Mutations in a minibinder against a DUF302 protein

The target is a DUF302 domain-containing protein from Pseudomonadota. The site is one face of a helix, together with a neighbouring loop and strand.

Target sequence: MNPIKSLLCAALLAACIPAHAHETHPRTAVTTAPTHTVESRYSFAQTVQRLHAAITERGMTVFAVIDHQAAAQKDGLSMQPATVIVFGTPKAGTPLMVKDPAFALQLPLRVLVTETDGKVQVVYPSTRALIQNSRIDYADVENTLAKAETLIRNTVTQ

Starting binder, a 63-residue minibinder: MFEELMRELEELERKFENADKNTGLNAYYGELAKIEIRARKLPPEERERFEKAMAEFVDKFSQ

Predicted starting complex, target first:
């Protein structure tokens, strides 16, 4: 099996936009929930560092930093830089998980930093996508989870 | 304050250089965040100089 080429066929995902006969799913929902993609003005490493600092400055906890490229390199595999920061606070998340226990699957928050062809991109789910199909209303997260979207965008573009 | 922050950054650089080669930059982002937050209080010219030094550090050790 050739896992790198199978995984790198992610660039071939555009070729998986296919003929009509595949499925009966909603056309626009095949890609699942909406995400934000923002181009960073900083290098890959600077973007990760700045996001970590911004999150910490706001009193949030960084639970993990997942370096996918380093993990691939340990197995002798090659890929582009890709790091996920996992972050949040119990103060914001606990009431939501009490209201809807299944919503715990959507927490803590995550933000991806990746670099392809010299472009550093920051990718994260929209708040509306996170609460989709849950018992959580946007008003429940407007002043908490939703503010992370603005924080991320400002950190990497300003 | 600038000199103190630069000394702290240089100390982190030495720790990273002496760390086990399996230790990546990930282990230091928390300490770097604390320094960065304090650096934001520097006068603009010193903040710019510090941000450049921070950028050089993280770029150097992101390999």
């Amino acid at each position: 099996m050739n896992p790198i080429k199978s995984l790198l066929c992610a660039a071939l995902l555009a070729a998986c936009i296919p003929a009509h006969a595949h499925e009966t799913h909603p056309r626009t929902a095949v890609t699942t929930a909406p995400t934000h993609t923002v181009e960073s003005r900083y290098s890959f490493a600077q973007t990760v560092q700045r996001l970590h600092a911004a999150i910490t400055e706001r009193g949030m906890t960084v639970f993990a930093v997942i370096d996918h490229q380093a993990a691939a390199q340990k197995d002798g595999l090659s890929m582009q830089p890709a790091t996920v920061i996992v972050f949040g606070t119990p103060k914001a998340g606990t009431p939501l998980m009490v209201k809807d226990p299944a919503f715990a699957l959507q927490l803590p928050l995550r933000v991806l930093v990746t670099e392809t062809d010299g472009k550093v991109q920051v990718v994260y789910p929209s708040t509306r996508a996170l609460i989709q199909n849950s018992r959580i209303d946007y008003a429940d997260v407007e002043n908490t989870l939703a503010k992370a979207e603005t924080l991320i965008r400002n950190t990497v573009t300003q | 304050m600038f000199e103190e922050l630069m000394r702290e950054l240089e100390e982190l650089e030495r720790k990273f250089e002496n760390a086990d080669k399996n230790t990546g930059l990930n282990a230091y982002y928390g300490e770097l965040a604390k320094i960065e937050i304090r650096a934001r209080k520097l006068p603009p010219e010193e903040r710019e100089r510090f941000e450049k030094a921070m950028a050089e550090f993280v770029d150097k050790f992101s390999q």

The binder's second and third helices face the site, which includes target Ser43 in the loop, the helical stretch from Ala45 to Glu57, and Val65 in the strand. All structures and outcomes below come from a prediction model, and real binding may differ. Every mutation is in the binder, and each mutant is compared with the parent sequence, meaning the best design up to that point.

1. With alanine in place of Arg40, the mutant is far inferior by the score. Arg40 forms a salt bridge with target Glu57, which a methyl side chain cannot maintain. No reliable complex is predicted, suggesting that this charge pair helps anchor the binder.

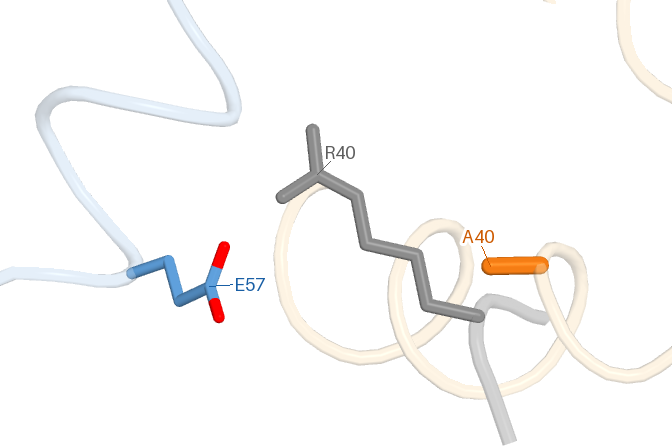
Alanine in place of Arg40 near target Glu57, with the old side chain gray, the new one orange and target residues blue. Dashes in these pictures mark polar contacts in a single prediction; the text counts only contacts that most of the models share.

2. Arginine in place of Tyr29 is far inferior by the score. The tyrosine lies against target Val48, Gln49, His52 and Val65, and the mutant has no dependable placement. This largely nonpolar patch probably accommodates a charge poorly.

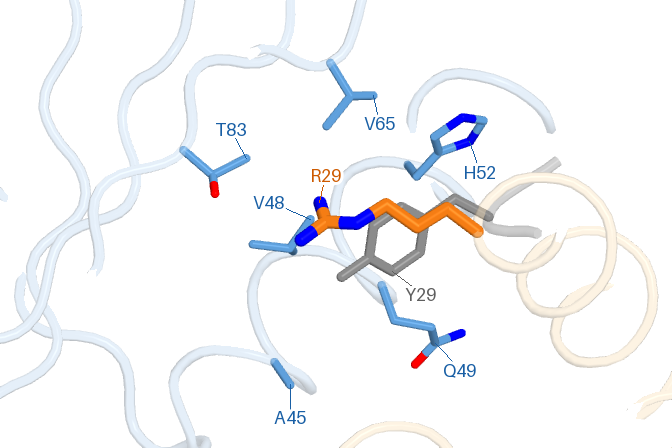
Arginine in place of Tyr29, overlaid on the parent pose near target Val48, Gln49, His52 and Val65.

3. Valine in place of Tyr29, with glutamine in place of Glu36, gives an inferior score. Valine keeps only target His52 of the tyrosine's partners, while glutamine meets target Ala53 as the glutamate does. Binder Asn26 gains hydrogen bonds to target Asp67 and Thr83, but binder Glu51 loses its salt bridge to target Arg50. Valine may be too short, although either mutation could contribute.

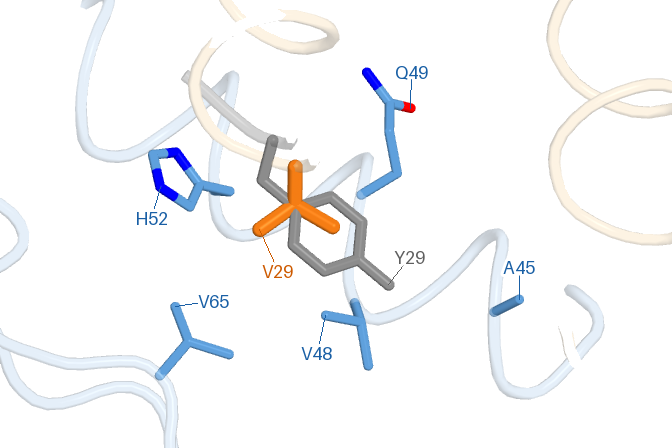
Valine in place of Tyr29, with target Val48, Gln49, His52 and Val65.

4. Valine in place of Tyr29, now alone, is far inferior by the score. The model cannot place this mutant with confidence, consistent with an underfilled patch around target Val48 and Val65. Gln36 apparently softens the loss in mutant 3, for reasons the contacts leave unclear.

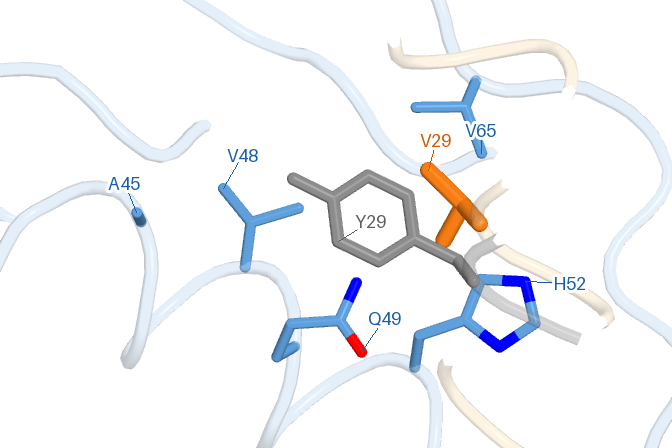
The single mutation of Tyr29 to valine, beside target Val48, Gln49, His52 and Val65.

5. Methionine in place of Glu36 is superior by the score and enters the parent sequence. The glutamate rests on target Ala53, whereas methionine only grazes Ala53 and Gln49. Elsewhere, binder Leu25 reaches target Val65, and binder Asn26 gains hydrogen bonds to target His52 and the Val62 backbone, while the salt bridge to target Arg50 is lost. The benefit may come from these shifts, or from removing a charge beside a nonpolar residue.

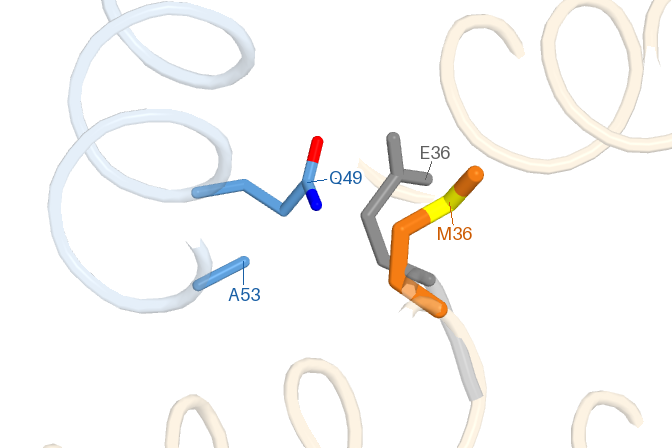
Methionine in place of Glu36, with target Gln49 and Ala53.

6. The mutant with asparagine in place of Ala33 and tyrosine in place of Arg40 is far inferior by the score. In the parent, Ala33 fits against target Ala53 and Thr56, and Arg40 pairs with target Glu57. The mutant yields no trustworthy pose. Losing the charge could suffice, as in mutant 1, so the effect of asparagine is unknown.

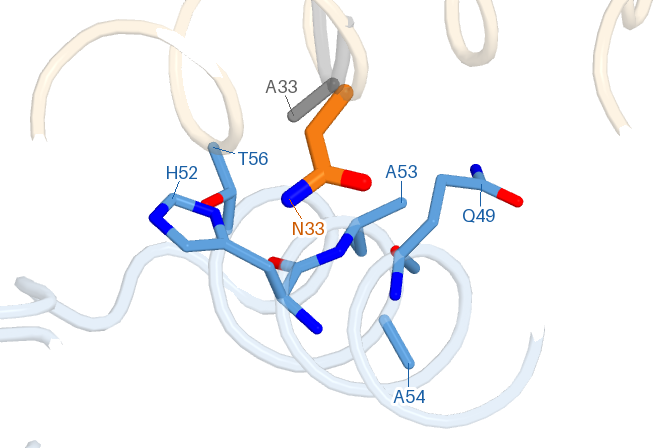
Asparagine in place of Ala33, overlaid on the parent pose near target His52, Ala53 and Thr56.

7. Valine in place of Asn22 and threonine in place of Asn26 together score as far inferior. In a binder loop, Val22 makes firmer contact with target Ala70, Ala71 and Lys74. Thr26 meets target Ala64 and hydrogen-bonds to the Val65 backbone, but lacks the asparagine's bonds to target His52 and the Val62 backbone. Those losses may outweigh the added packing, though the two mutations are not separated.

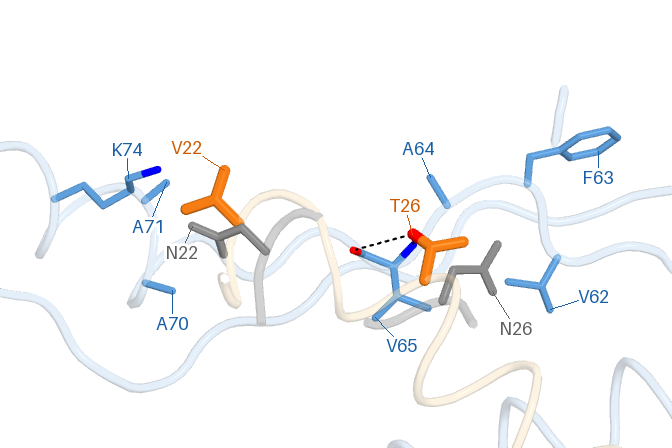
Valine in place of Asn22 and threonine in place of Asn26, with target Val62 to Val65, Ala70, Ala71 and Lys74.

8. Leucine in place of Tyr29, with asparagine in place of Ala55, is superior by the score, and both are carried forward. Leucine retains target Val48, Gln49, His52 and Val65, so an aromatic ring appears unnecessary if a nonpolar side chain reaches far enough. Asn55 contacts target Gln46, as the alanine does. Binder Asn26 trades its bonds to target His52 and Val62 for one to Asp67, and binder Met36 settles on target Ala53. Neither mutation can be credited alone.

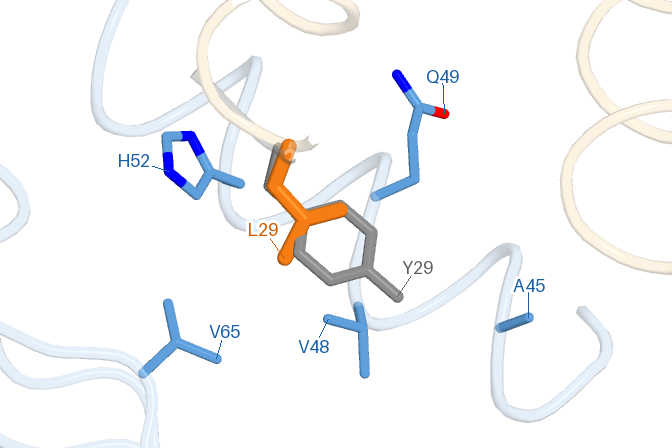
Leucine in place of Tyr29, with target Val48, Gln49, His52 and Val65.

9. Glutamine in place of Arg47 leaves the score essentially unchanged, and the parent sequence stays. Neither side chain, on the third helix, makes a persistent contact with the target, which probably explains the tolerance.

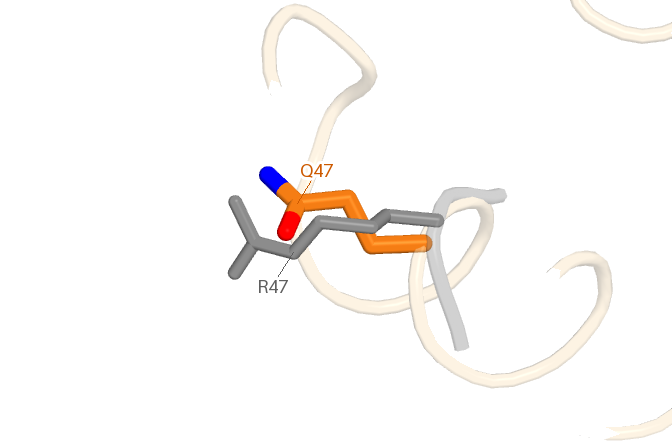
Glutamine in place of Arg47, with no target residue near enough to draw.

10. With lysine in place of Met54 and tryptophan in place of Asp59, the score is far inferior. In the parent, Met54 lies against target Gln49, and Asp59 hydrogen-bonds to target Ser43 and Gln46. The mutant's placement is uncertain. A bulky ring is unlikely to reproduce the carboxylate's bonds, but the new charge at 54 could also be responsible.

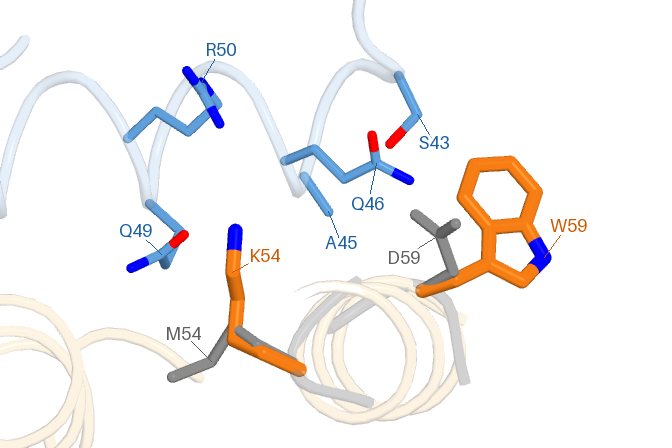
Lysine in place of Met54 and tryptophan in place of Asp59, overlaid on the parent pose near target Ser43, Gln46 and Gln49.

11. Lysine in place of Arg40 and leucine in place of Phe50 make a mutant that is superior by the score and becomes the parent sequence. Lysine keeps the salt bridge with target Glu57 and also packs against that residue, while binder Asn26 loses its bond to target Asp67. Binder position 50 has no lasting target contact in either form, so any effect there is presumably indirect. Either positive residue appears to serve at 40, but the gain belongs to the pair of mutations.

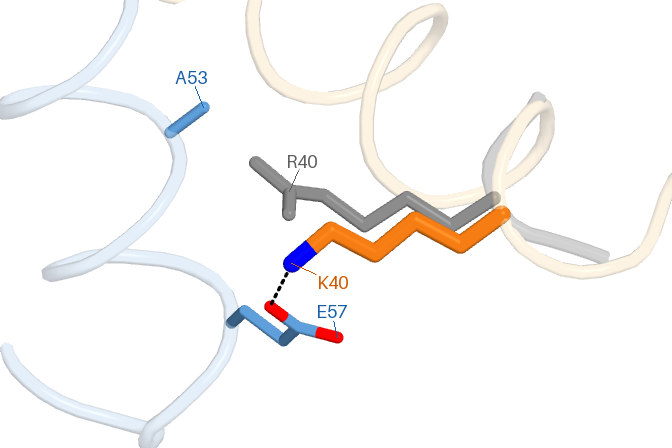
Lysine in place of Arg40, with target Ala53 and Glu57.

12. Isoleucine in place of Met54 is level with the parent by the score and is not kept. Both side chains lie against target Gln49, so one medium-sized nonpolar residue seems as suitable as the other.

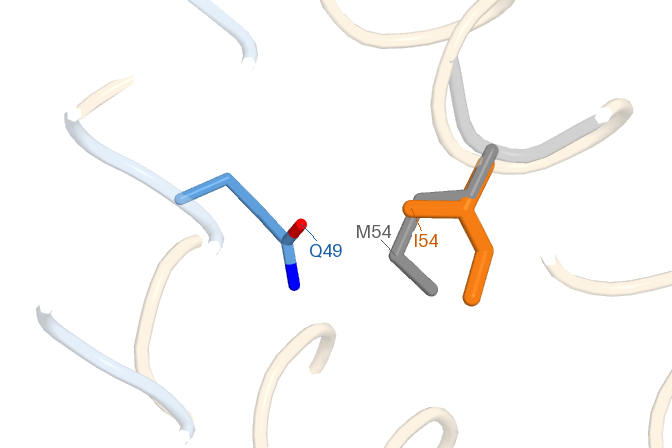
Isoleucine in place of Met54, beside target Gln49.

13. Tryptophan in place of Leu25 makes no appreciable difference to the score, and leucine remains. The leucine only brushes target Ala45, whereas the larger ring covers Ala45 and Val48. Here, more contact brings no predicted advantage.

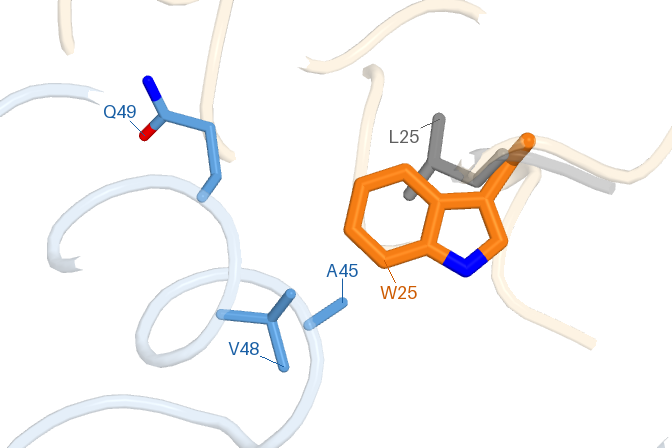
Tryptophan in place of Leu25, with target Ala45, Val48 and Gln49.

14. Valine in place of Leu29, combined with arginine in place of Glu51, is far inferior by the score. Valine holds target His52 and Val65 but loses Val48 and Gln49, echoing its earlier shortfall. Unlike the glutamate, which has no stable target contact, Arg51 hydrogen-bonds to target Gln49, but it also brings a positive charge close to target Arg50. Both poor filling and repulsion are plausible causes.

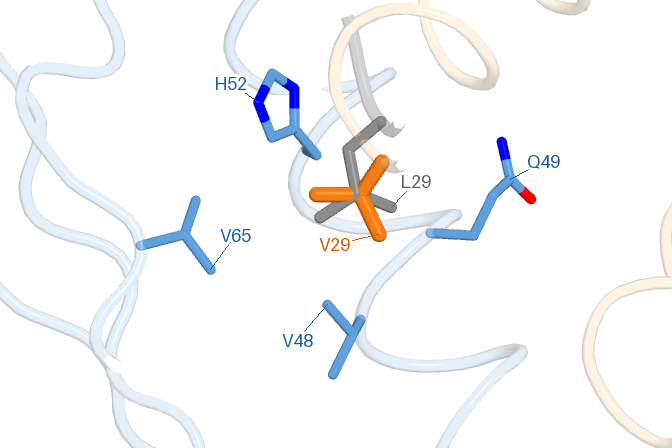
Valine in place of Leu29, with target Val48, Gln49, His52 and Val65.

15. For leucine in place of Ala33, the score is far inferior. The alanine sits against target His52 and Ala53, and no convincing complex emerges for the mutant. The two helices probably approach too closely here to admit a larger side chain.

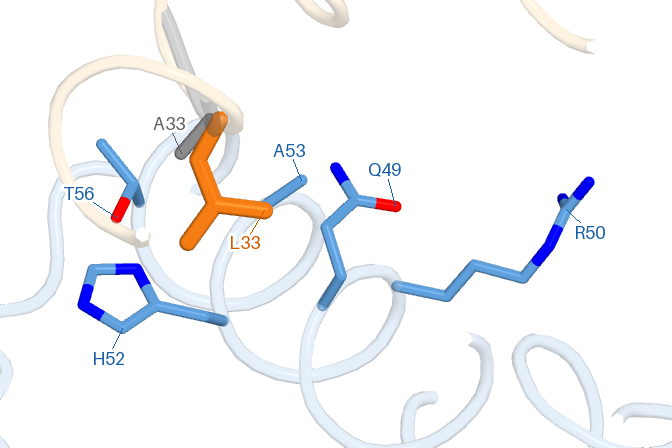
Leucine in place of Ala33, overlaid on the parent pose near target His52, Ala53 and Thr56.

16. Phenylalanine in place of Leu32 is inferior by the score. Both residues contact target Gln49, but binder Ala33 shifts from target His52 to Thr56, and binder Met36 loses target Ala53. The ring may nudge the helix out of its preferred position.

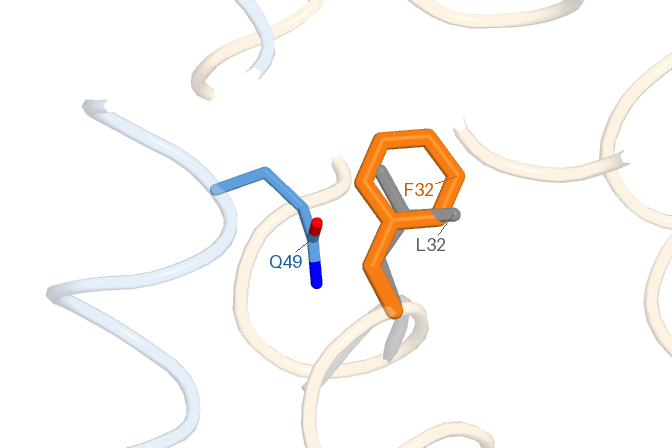
Phenylalanine in place of Leu32, beside target Gln49.

17. Proline in place of Gly30 is superior by the score and joins the parent sequence. Like glycine, it makes only marginal contact with target His52. Binder Leu25 gains target Val48, and binder Asn26 gains a hydrogen bond to the backbone of target Val65. Binder Ala33 moves from target His52 to Thr56, and binder Met54 leaves target Gln49. Proline usually disturbs helices, but here it may stiffen or bend the backbone in a way that seats nearby residues better.

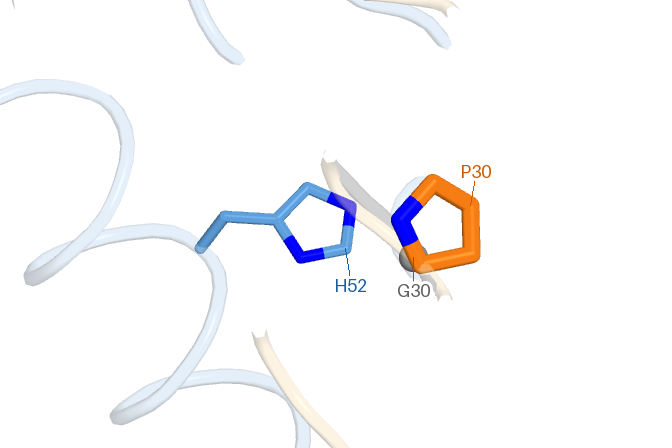
Proline in place of Gly30, beside target His52.

18. The mutant with isoleucine in place of Leu25 and alanine in place of Glu51 is inferior by the score. Leu25 now rests on target Ala45 and Val48, and isoleucine holds neither. Position 51 has no consistent target contact before or after. The lost packing is the likelier cause, although it is not tested alone.

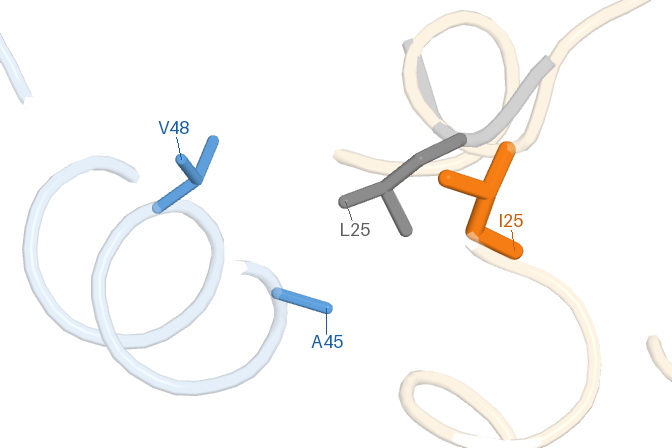
Isoleucine in place of Leu25, with target Ala45 and Val48.

19. Lysine in place of Leu32 proves far inferior by the score. It still contacts target Gln49, but binder Leu25 loses target Ala45 and Val48, and binder Asn26 loses its bond to the target Val65 backbone. As with phenylalanine, the cost seems to arise from altered seating of the helix.

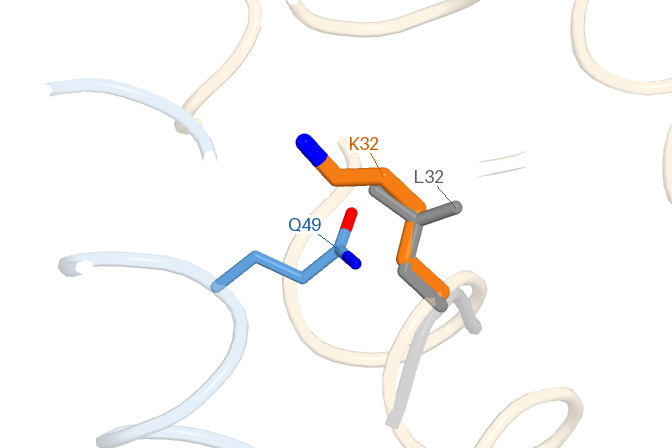
Lysine in place of Leu32, beside target Gln49.

The best design overall is mutant 17, which is far superior to the starting binder by the score and has a confidently predicted interface. It carries the mutations Leu29, Pro30, Met36, Lys40, Leu50 and Asn55.

Final binder: MFEELMRELEELERKFENADKNTGLNAYLPELAKIMIRAKKLPPEERERLEKAMNEFVDKFSQ

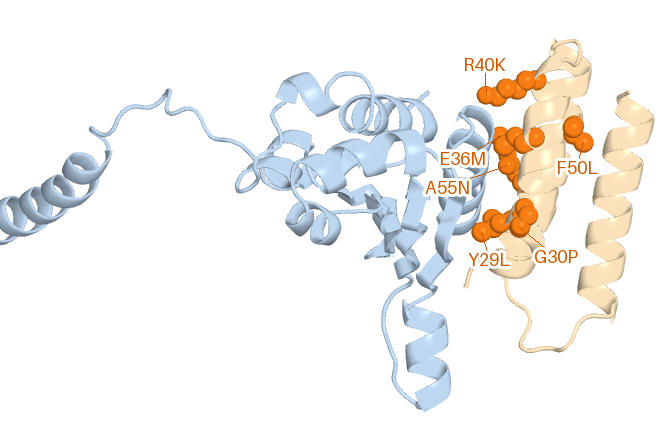
The final complex, with the target pale blue, the binder pale orange and side chains that differ from the start as orange spheres.

The predictions favor an interface carried mainly by the binder's second helix. Position 29 calls for a nonpolar side chain that spans target Val48, Gln49, His52 and Val65, as leucine and tyrosine do. Position 33 favors a small alanine against target Ala53 and Thr56, and position 40 a lysine or arginine paired with target Glu57. Leucine at 25 and 32, proline at 30 and methionine at 36 support this arrangement, with Asn26 bonded to the backbone of target Val65.

On the third helix, binder Asp59 supplies hydrogen bonds to target Ser43 and Gln46, though it is never mutated alone. Binder Val58, against target Ala45, Gln46 and Gln49, and Ile37 on the second helix, against target Thr56 and Glu57, add packing but are untested.

The predictions disfavor valine or arginine at binder position 29, added bulk at 33, phenylalanine or lysine at 32, and loss of the positive charge at 40. Less certainly, they also argue against a positive residue next to target Arg50.